# Mutating a minibinder against an NLP/P60 protein

The target was an NLP/P60 protein from Halanaerobiales.

Target sequence: MDIEIKKIVNRLIGIPYKHNGRSYQGVDCWGLVYLFFKELGVDLPVGDGEFVPDDWYKQEPDRYIRGIRTLGEEVGHYRYLKPLDIPYFKLYRNVITHSGVMVDDDSFIHVLINKEVRLDSMSRKYWKRKYAGAIRLTGL

Starting binder sequence: MESAPERLRRLFRELRERALARGETAKAREIEALYREIMGLSEEELKSIVMMVEDPDDLEGYGEYLLSQRRQ

A model of the two together, with the target as the first chain:
Amino acid sequence: MDIEIKKIVNRLIGIPYKHNGRSYQGVDCWGLVYLFFKELGVDLPVGDGEFVPDDWYKQEPDRYIRGIRTLGEEVGHYRYLKPLDIPYFKLYRNVITHSGVMVDDDSFIHVLINKEVRLDSMSRKYWKRKYAGAIRLTGL
Amino acid sequence: MESAPERLRRLFRELRERALARGETAKAREIEALYREIMGLSEEELKSIVMMVEDPDDLEGYGEYLLSQRRQ
Repeated sequence: MDIEIKKIVNRLIGIPYKHNGRSYQGVDCWGLVYLFFKELGVDLPVGDGEFVPDDWYKQEPDRYIRGIRTLGEEVGHYRYLKPLDIPYFKLYRNVITHSGVMVDDDSFIHVLINKEVRLDSMSRKYWKRKYAGAIRLTGL
Repeated sequence: MESAPERLRRLFRELRERALARGETAKAREIEALYREIMGLSEEELKSIVMMVEDPDDLEGYGEYLLSQRRQ
């Protein structure tokens, strides 16, 4: 893991989940991605400008993926993942509802509902199975 | 109307039955051990797990992931 990425990871680990959170006191999955890149001096959008209800995936299943696809180029298979790629996953009802940030070729930082920010691994069968692609930001 | 415990019991049954149908008796025993550990958790925790699992393969993968986290 790159030294600057490691410093950012150390600052973000343990932040609790908070729906629509975008601060060090609490983040949701996009809020974590937003804060991670803010530490690098990259300003991602905080959202789509609208309130996000807790059950958004039932009414607007494409909402999450629609927002992140505009930010960069698609990465296909997880074998091609690189540090700073934004993997996305089909967690809830087979809808793309979750993402994180790759911190090396295998590990990603993310946060799950009712948990804290932590590292997980693409070498895990579960994460491989839920993986649906990644976005590589343009201009990094 | 299927509760989180009911859904997880059904998925564990399907996973075990699939292992036995393939002659994988060691895996079936591992599934039984995972069942006992997971179903001993609180209902709140079971609801959280059910959000991560849609089919028997998800359950096997997520169950192994959860156990690896608890052993740390």

All structures and outcomes came from comparing computer predictions of the complex, and none was measured.

## Trial 1: R16Y and G61A

In the starting binder, R16 on helix 1 had no lasting contact with the target, while G61 on helix 4 just grazed target Y126. With R16Y and G61A, the design ranked far higher and became the running best. A61 rested against target K125 and Y126, whereas Y16 found no partner. Binder D57 let go of target R129, and binder Y65 of target R124. The new methyl probably filled a small gap and steadied the helix, although neither mutation was tested alone.

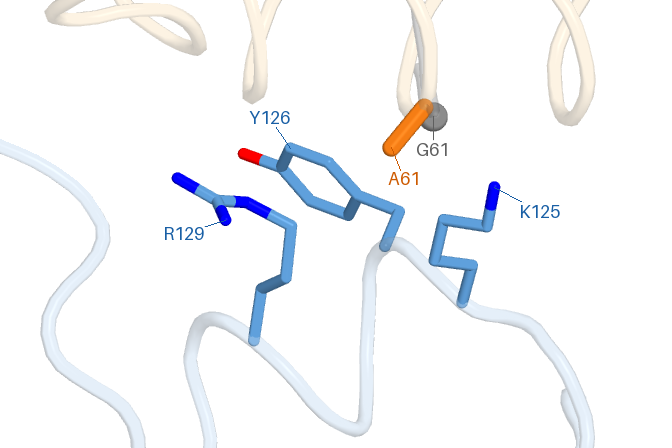
G61A beside target K125, Y126 and R129, with the old side chain in gray, the new one in orange and target residues in blue. Each close-up shows one of several predicted models, with close polar atoms joined by dashes; a bond that most other predictions lack is treated as absent in the text.

## Trial 2: R7Q

R7Q removed a positive charge from helix 1 of the binder, where the arginine had no consistent target partner. The ranking was essentially unchanged, and the running best stood. The glutamine also stayed clear of the target, which likely explained the indifference.

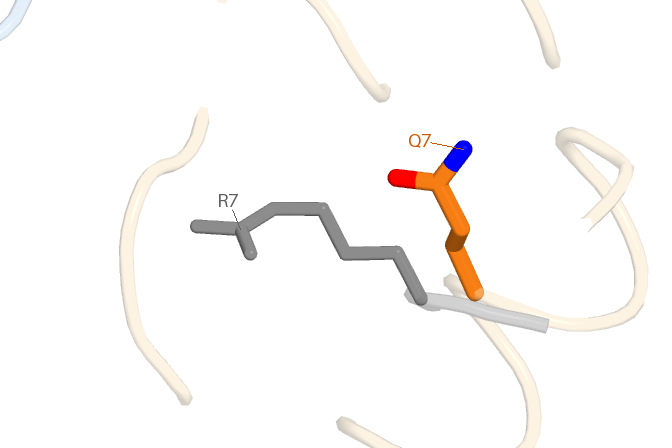
R7Q, with no target residue near enough to be drawn.

## Trial 3: M52F and D55T

Binder M52 lay against target L91, L112 and Y126, and binder D55, in the following loop, formed a salt bridge with target R129. Together, M52F and D55T made a far poorer predicted binder. F52 kept both leucines and the backbone hydrogen bond to Y126 but lost its packing against that tyrosine, while T55 hardly reached R129. New contacts from binder M51 to target I113 and binder E54 to target Y92 did not compensate. The rigid ring, the missing charge or both could have been responsible.

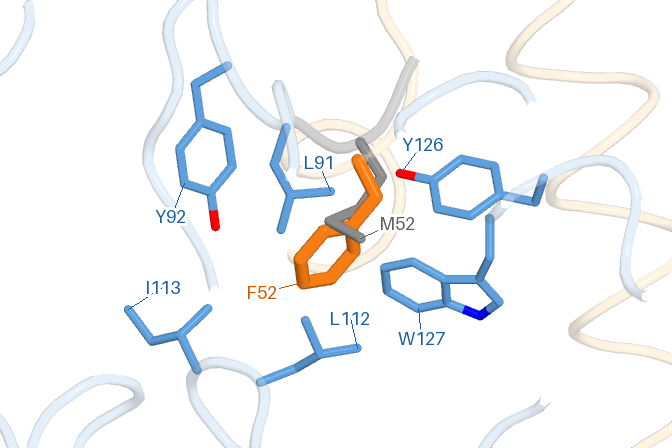
M52F among target L91, Y92, L112, I113, Y126 and W127.

## Trial 4: R7Q and S48N

R7Q returned alongside S48N on helix 3, and neither original residue had a regular contact with the target. The pair ranked about level with the running best and was not kept. N48 hydrogen-bonded to target N114, and binder E54 to the backbone of target N94. Such bonds may have gained little because they replaced bonds to water.

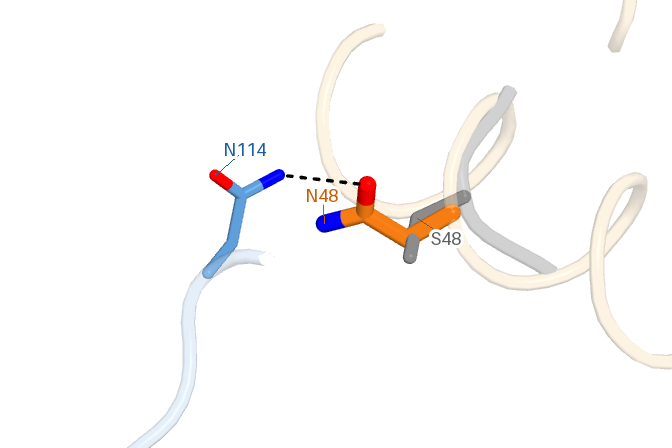
S48N next to target N114.

## Trial 5: Y62F and Q69L

Y62F and Q69L stripped polar groups from helix 4, where binder Y62 leaned on target Y126 and binder Q69 on target R118. The variant ranked far lower. It could not be placed reliably on the target, so there were no trustworthy contacts to explain the drop or to separate the two mutations.

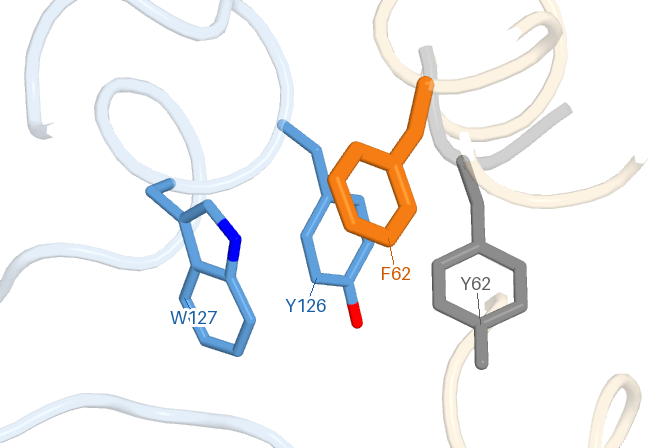
Y62F near target Y126 and W127, with the variant superimposed on the earlier design's pose.

## Trial 6: L66Y

Binder L66, also on helix 4, had no persistent contact with the target. L66Y gave a better predicted binder and was carried into the running best. The tyrosine did not engage the target either, but binder M51 now reached target Y57, and binder M52 reached target Y92. The benefit therefore looked indirect, perhaps a change in the binder's own packing that presented the methionines more favorably.

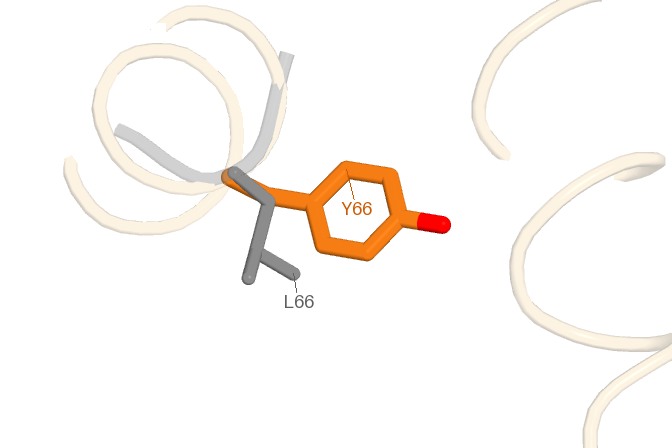
L66Y, with no target residue within drawing distance.

## Trial 7: R7E and M51L

In the running best, binder R7 sat near the like charge of target R93, and binder M51 lay against target Y57 and Y92. Combining R7E with M51L sent the design far down the ranking. E7 found no stable partner, and L51 only brushed target L91 and Y92. Binder M52 lost Y92 too, though binder E54 picked it up and binder Y65 regained target R124. Leucine plausibly lacked methionine's reach, but a cost from the charge reversal could not be excluded.

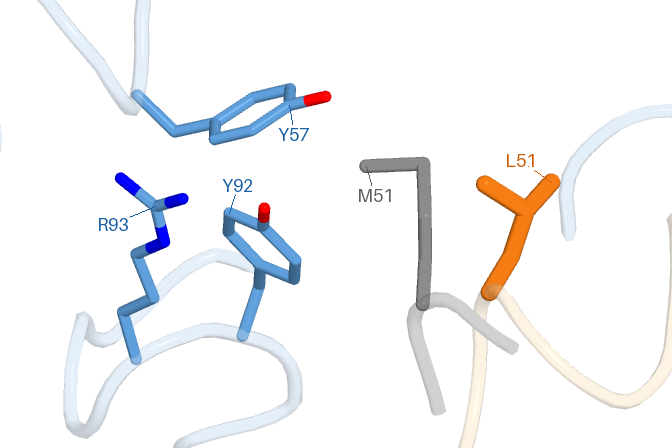
M51L with target Y57, Y92 and R93.

## Trial 8: R7Q and S48N

R7Q and S48N were tried again, now with Y66 present. Binder R7 was close to target R93, and S48 skimmed target I113 and N114. The ranking hardly moved, leaving the running best in place. N48 made the same glancing contacts, and binder E44 gained a hydrogen bond to N114. Neither that bond nor the removal of a like charge appeared to count for much.

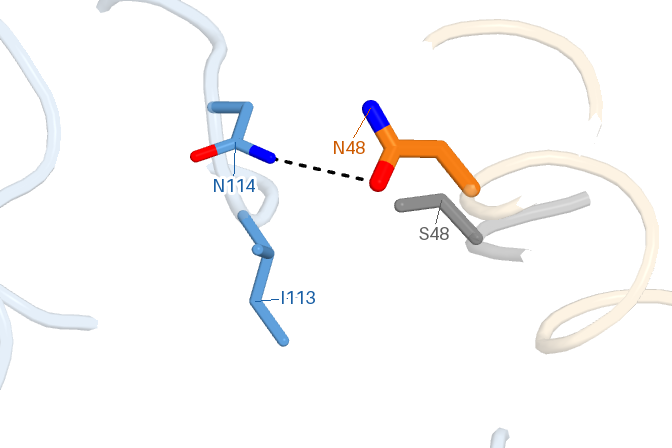
S48N alongside target I113 and N114.

## Trial 9: Y62F and Y65F

Y62F and Y65F each removed a hydroxyl from the binder. Y62 had rested on target Y126, while Y65 lay against target D120 and W127 and hydrogen-bonded to D120. The result was a poorer predicted binder. Both rings kept their packing, but the bond to D120 disappeared, as did the contact between binder M52 and target Y92. The lost hydrogen bond was an obvious suspect, though Y62F had now appeared in two lower-ranked variants and its hydroxyl may also have mattered.

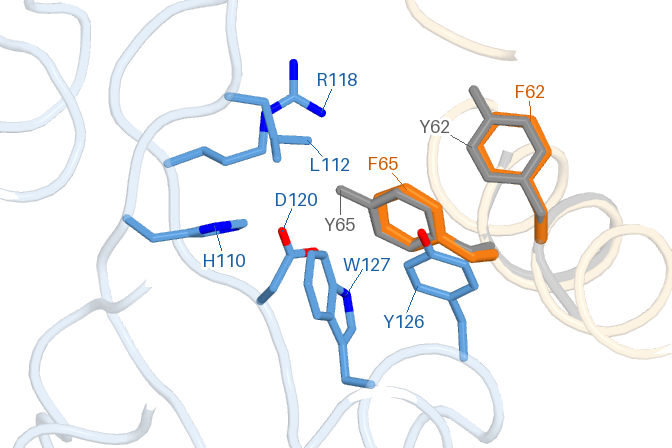
Y65F and Y62F amid target residues including R118, D120, Y126 and W127.

## Trial 10: D55P and D58P

Binder D55 and D58 both formed salt bridges with target R129, and D58, early in helix 4, also paired with target K130. Replacing both with proline left the design ranked far lower. The prediction settled on no dependable arrangement of the complex. Proline could not have supplied those salt bridges, and it may also have distorted the passage from loop to helix.

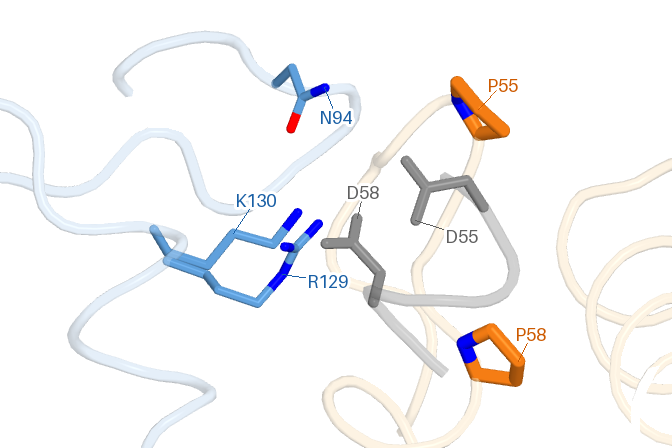
D58P and D55P near target N94, R129 and K130, with the variant overlaid on the earlier design's pose.

## Trial 11: R7Q and V50S

R7Q was next paired with V50S on helix 3. Binder R7 lay near target R93, and V50 had no sustained target contact. This design ranked higher, and both mutations entered the running best. S50 hydrogen-bonded to R93 through its backbone and side chain, while Q7 touched it lightly. Since R7Q had made little difference earlier, the serine was the likelier contributor, although removing the nearby positive charge may have helped R93 settle there.

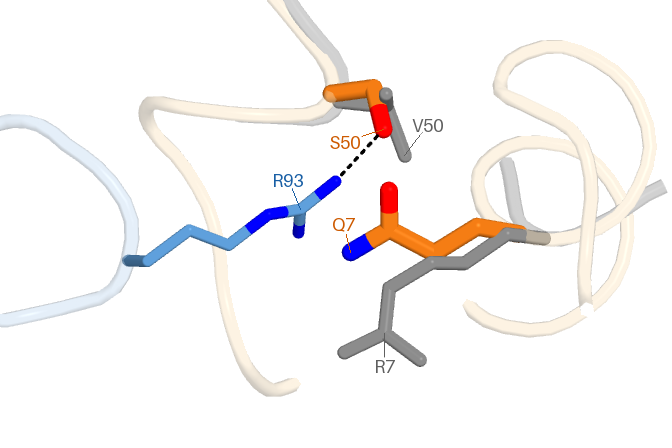
V50S and R7Q around target R93.

## Trial 12: E44Y and A61Q

E44Y and A61Q enlarged two binder residues: E44, which grazed target N114, and A61, tucked against target K125 and Y126. A far poorer predicted binder resulted. Y44 remained marginal, while Q61 kept the alanine's partners and added target R129. Hydrogen bonds appeared from binder S48 to N114 and binder Q69 to target D120. However, binder M51 lost target Y57 and its backbone bond with target R93, and binder M52 lost target L91. The glutamine may have wedged the surfaces apart, though its effect was not isolated.

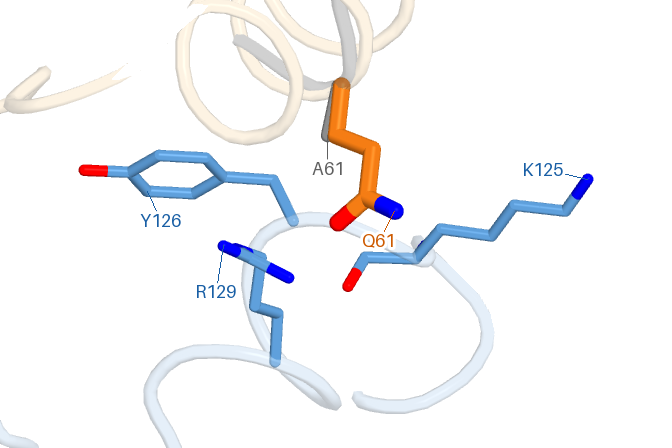
A61Q facing target K125, Y126 and R129.

## Trial 13: Q7T and E30K

Binder Q7 had only a faint contact with target R93, and E30 on helix 2 had no regular target partner. Q7T with E30K ranked about the same, and neither was retained. Neither new side chain engaged the target, suggesting that these positions contributed little directly.

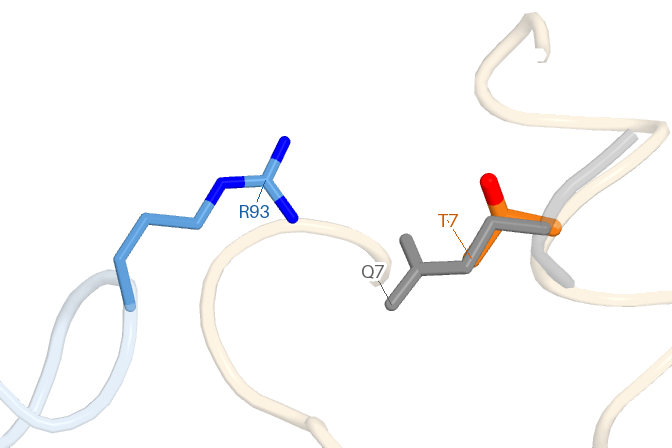
Q7T near target R93.

## Trial 14: M51E and M52Y

M51E and M52Y replaced the binder's adjacent methionines. M51 had contacted target Y57, Y92 and the backbone of R93, while M52 nestled among target L91, Y92, L112 and Y126. The variant fell far below the running best. E51 still touched Y92 and hydrogen-bonded to Y57 but lacked the backbone bond to R93. Y52 kept the leucines and its backbone bond to Y126, yet packed against neither tyrosine. Binder E54 also lost its salt bridge with R93. This largely nonpolar patch seemed to prefer flexible hydrophobic side chains, though the two mutations' costs could not be separated.

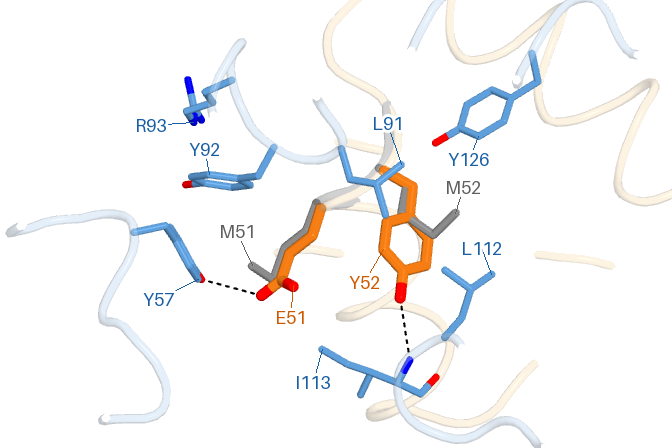
M52Y and M51E among target residues including Y57, L91, Y92, R93, L112 and Y126.

## Trial 15: E54D and E64P

Binder E54 held target R93 through packing, a salt bridge and a hydrogen bond to its backbone, whereas binder E64 merely skimmed target R124 and K125. With E54D and E64P, the design ranked much lower. D54 kept the hydrogen bond but turned its charge toward target K130, and P64 had no lasting contact. Binder Y65 gained target R124, but binder E45 lost its salt bridge with target K115, and binder M51 lost target Y57 and its backbone bond with R93. Either the shorter acid or a proline within helix 4 could have unsettled the interface.

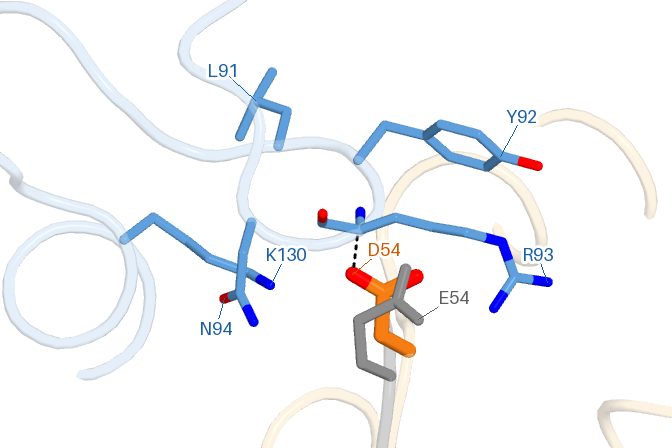
E54D with target L91, Y92, R93, N94 and K130.

## Trial 16: E64P

E64P was then made alone, replacing the binder glutamate at the fringe of target R124 and K125. It yielded a far poorer predicted binder. P64 had no target partner, binder M51 came away from target Y57 and Y92, and binder E45 lost target K115. Binder E54, D57 and Y65 gained contacts with target Y92, R129 and R124, respectively. Proline lacks the amide hydrogen a helix needs, so it probably distorted helix 4 and shifted the fit. Because it sufficed for a large drop, the effect of E54D remained unknown.

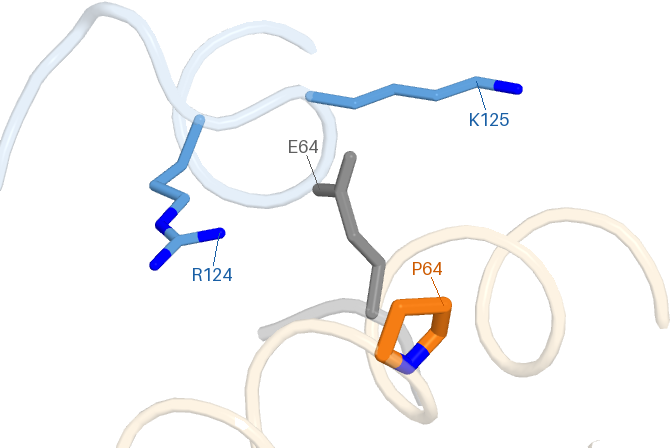
E64P beside target R124 and K125.

## Trial 17: S48M and D57Q

In the running best, binder S48 had no consistent target contact and D57 only just reached target R129. S48M and D57Q left the ranking much as it was and were not adopted. M48 settled against target Y92 and I113, while Q57 stayed at the edge of R129. Both positions appeared tolerant, unless a gain at one had offset a loss at the other.

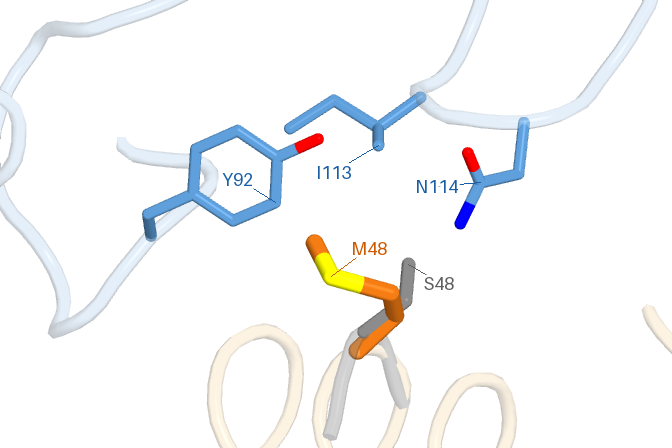
S48M by target Y92, I113 and N114.

## Trial 18: S48Y and Y65L

S48Y put a ring in place of that unengaged serine, and Y65L replaced the binder tyrosine that hydrogen-bonded to target D120 and lay against D120 and W127. The design ranked lower. Y48 met target L112 and K115, while L65 contacted target R124, Y126 and W127 but left D120, which bonded to binder Q69 instead. Binder M51 lost target Y57 and its backbone bond with target R93, and binder M52 lost target Y92. As in trial 9, the missing Y65 hydroxyl was a plausible cause, although Y48 might also have displaced the methionines.

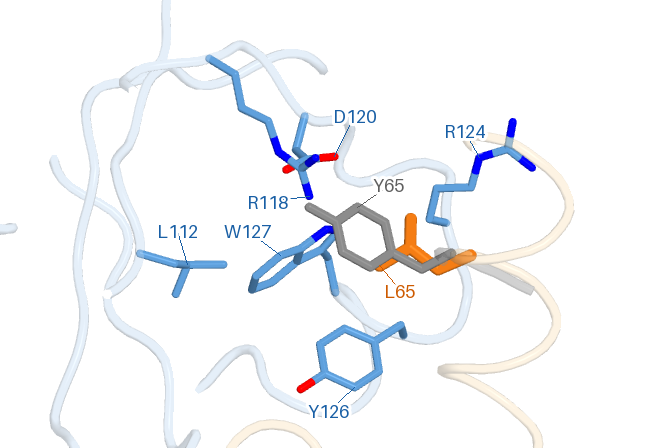
Y65L among target L112, R118, D120, R124, Y126 and W127.

## Trial 19: A61E

A61E introduced an acid where the binder's alanine fitted against target K125 and Y126. The variant ranked far lower and was set aside. E61 touched the same residues and formed no salt bridge, so the contacts alone did not explain the drop. Taken with the glycine and glutamine variants, the result suggested a site with room for a methyl and little more.

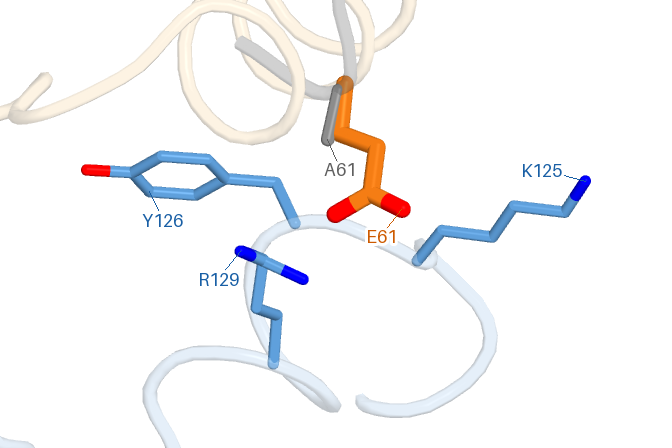
A61E next to target K125, Y126 and R129.

## The final design

The best design was that of trial 11, carrying R7Q, R16Y, V50S, G61A and L66Y. It ranked far higher than the start, and its interface was predicted with confidence.

Final binder sequence: MESAPEQLRRLFRELYERALARGETAKAREIEALYREIMGLSEEELKSISMMVEDPDDLEAYGEYYLSQRRQ

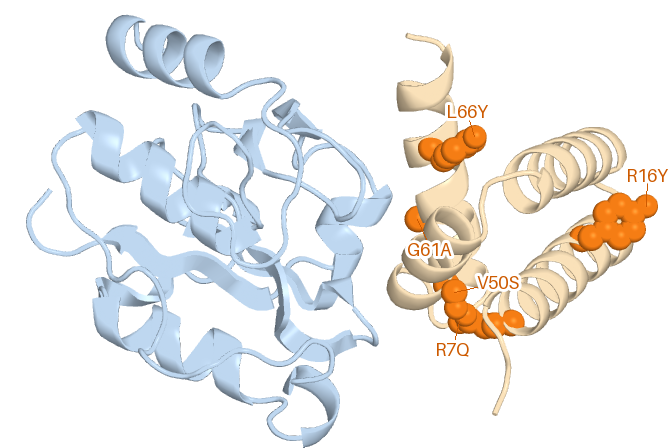
The whole final complex, with the target in pale blue, the binder in pale orange and side chains that differ from the start as orange spheres.

## What this target wanted from a binder

The predictions favored a flexible hydrophobic center, with binder M51 on target Y57 and Y92, and binder M52 among target L91, Y92, L112 and Y126. On helix 4 they favored alanine at 61, against target K125 and Y126, and tyrosines at 62 and 65, the first on target Y126 and the second on target W127 and hydrogen-bonded to D120. Tyrosine at binder position 66 helped, apparently indirectly.

Around this center, the favored design met the target's basic residues with acidic or polar ones. Binder S50 and E54 held target R93, binder D55 and D58 paired with target R129, and D58 also reached K130. Binder E45, S68 and Q69 met target K115, R124 and R118, respectively. Extra contacts from binder position 48 brought no evident gain.

The clearest things to avoid, according to the predictions, were glutamate at binder position 61 and proline at 64, within helix 4. Variants that placed glutamine at 61, or replaced either interface methionine, Y62, Y65 or the salt-bridging aspartates, also ranked lower, although that evidence came entirely from paired mutations.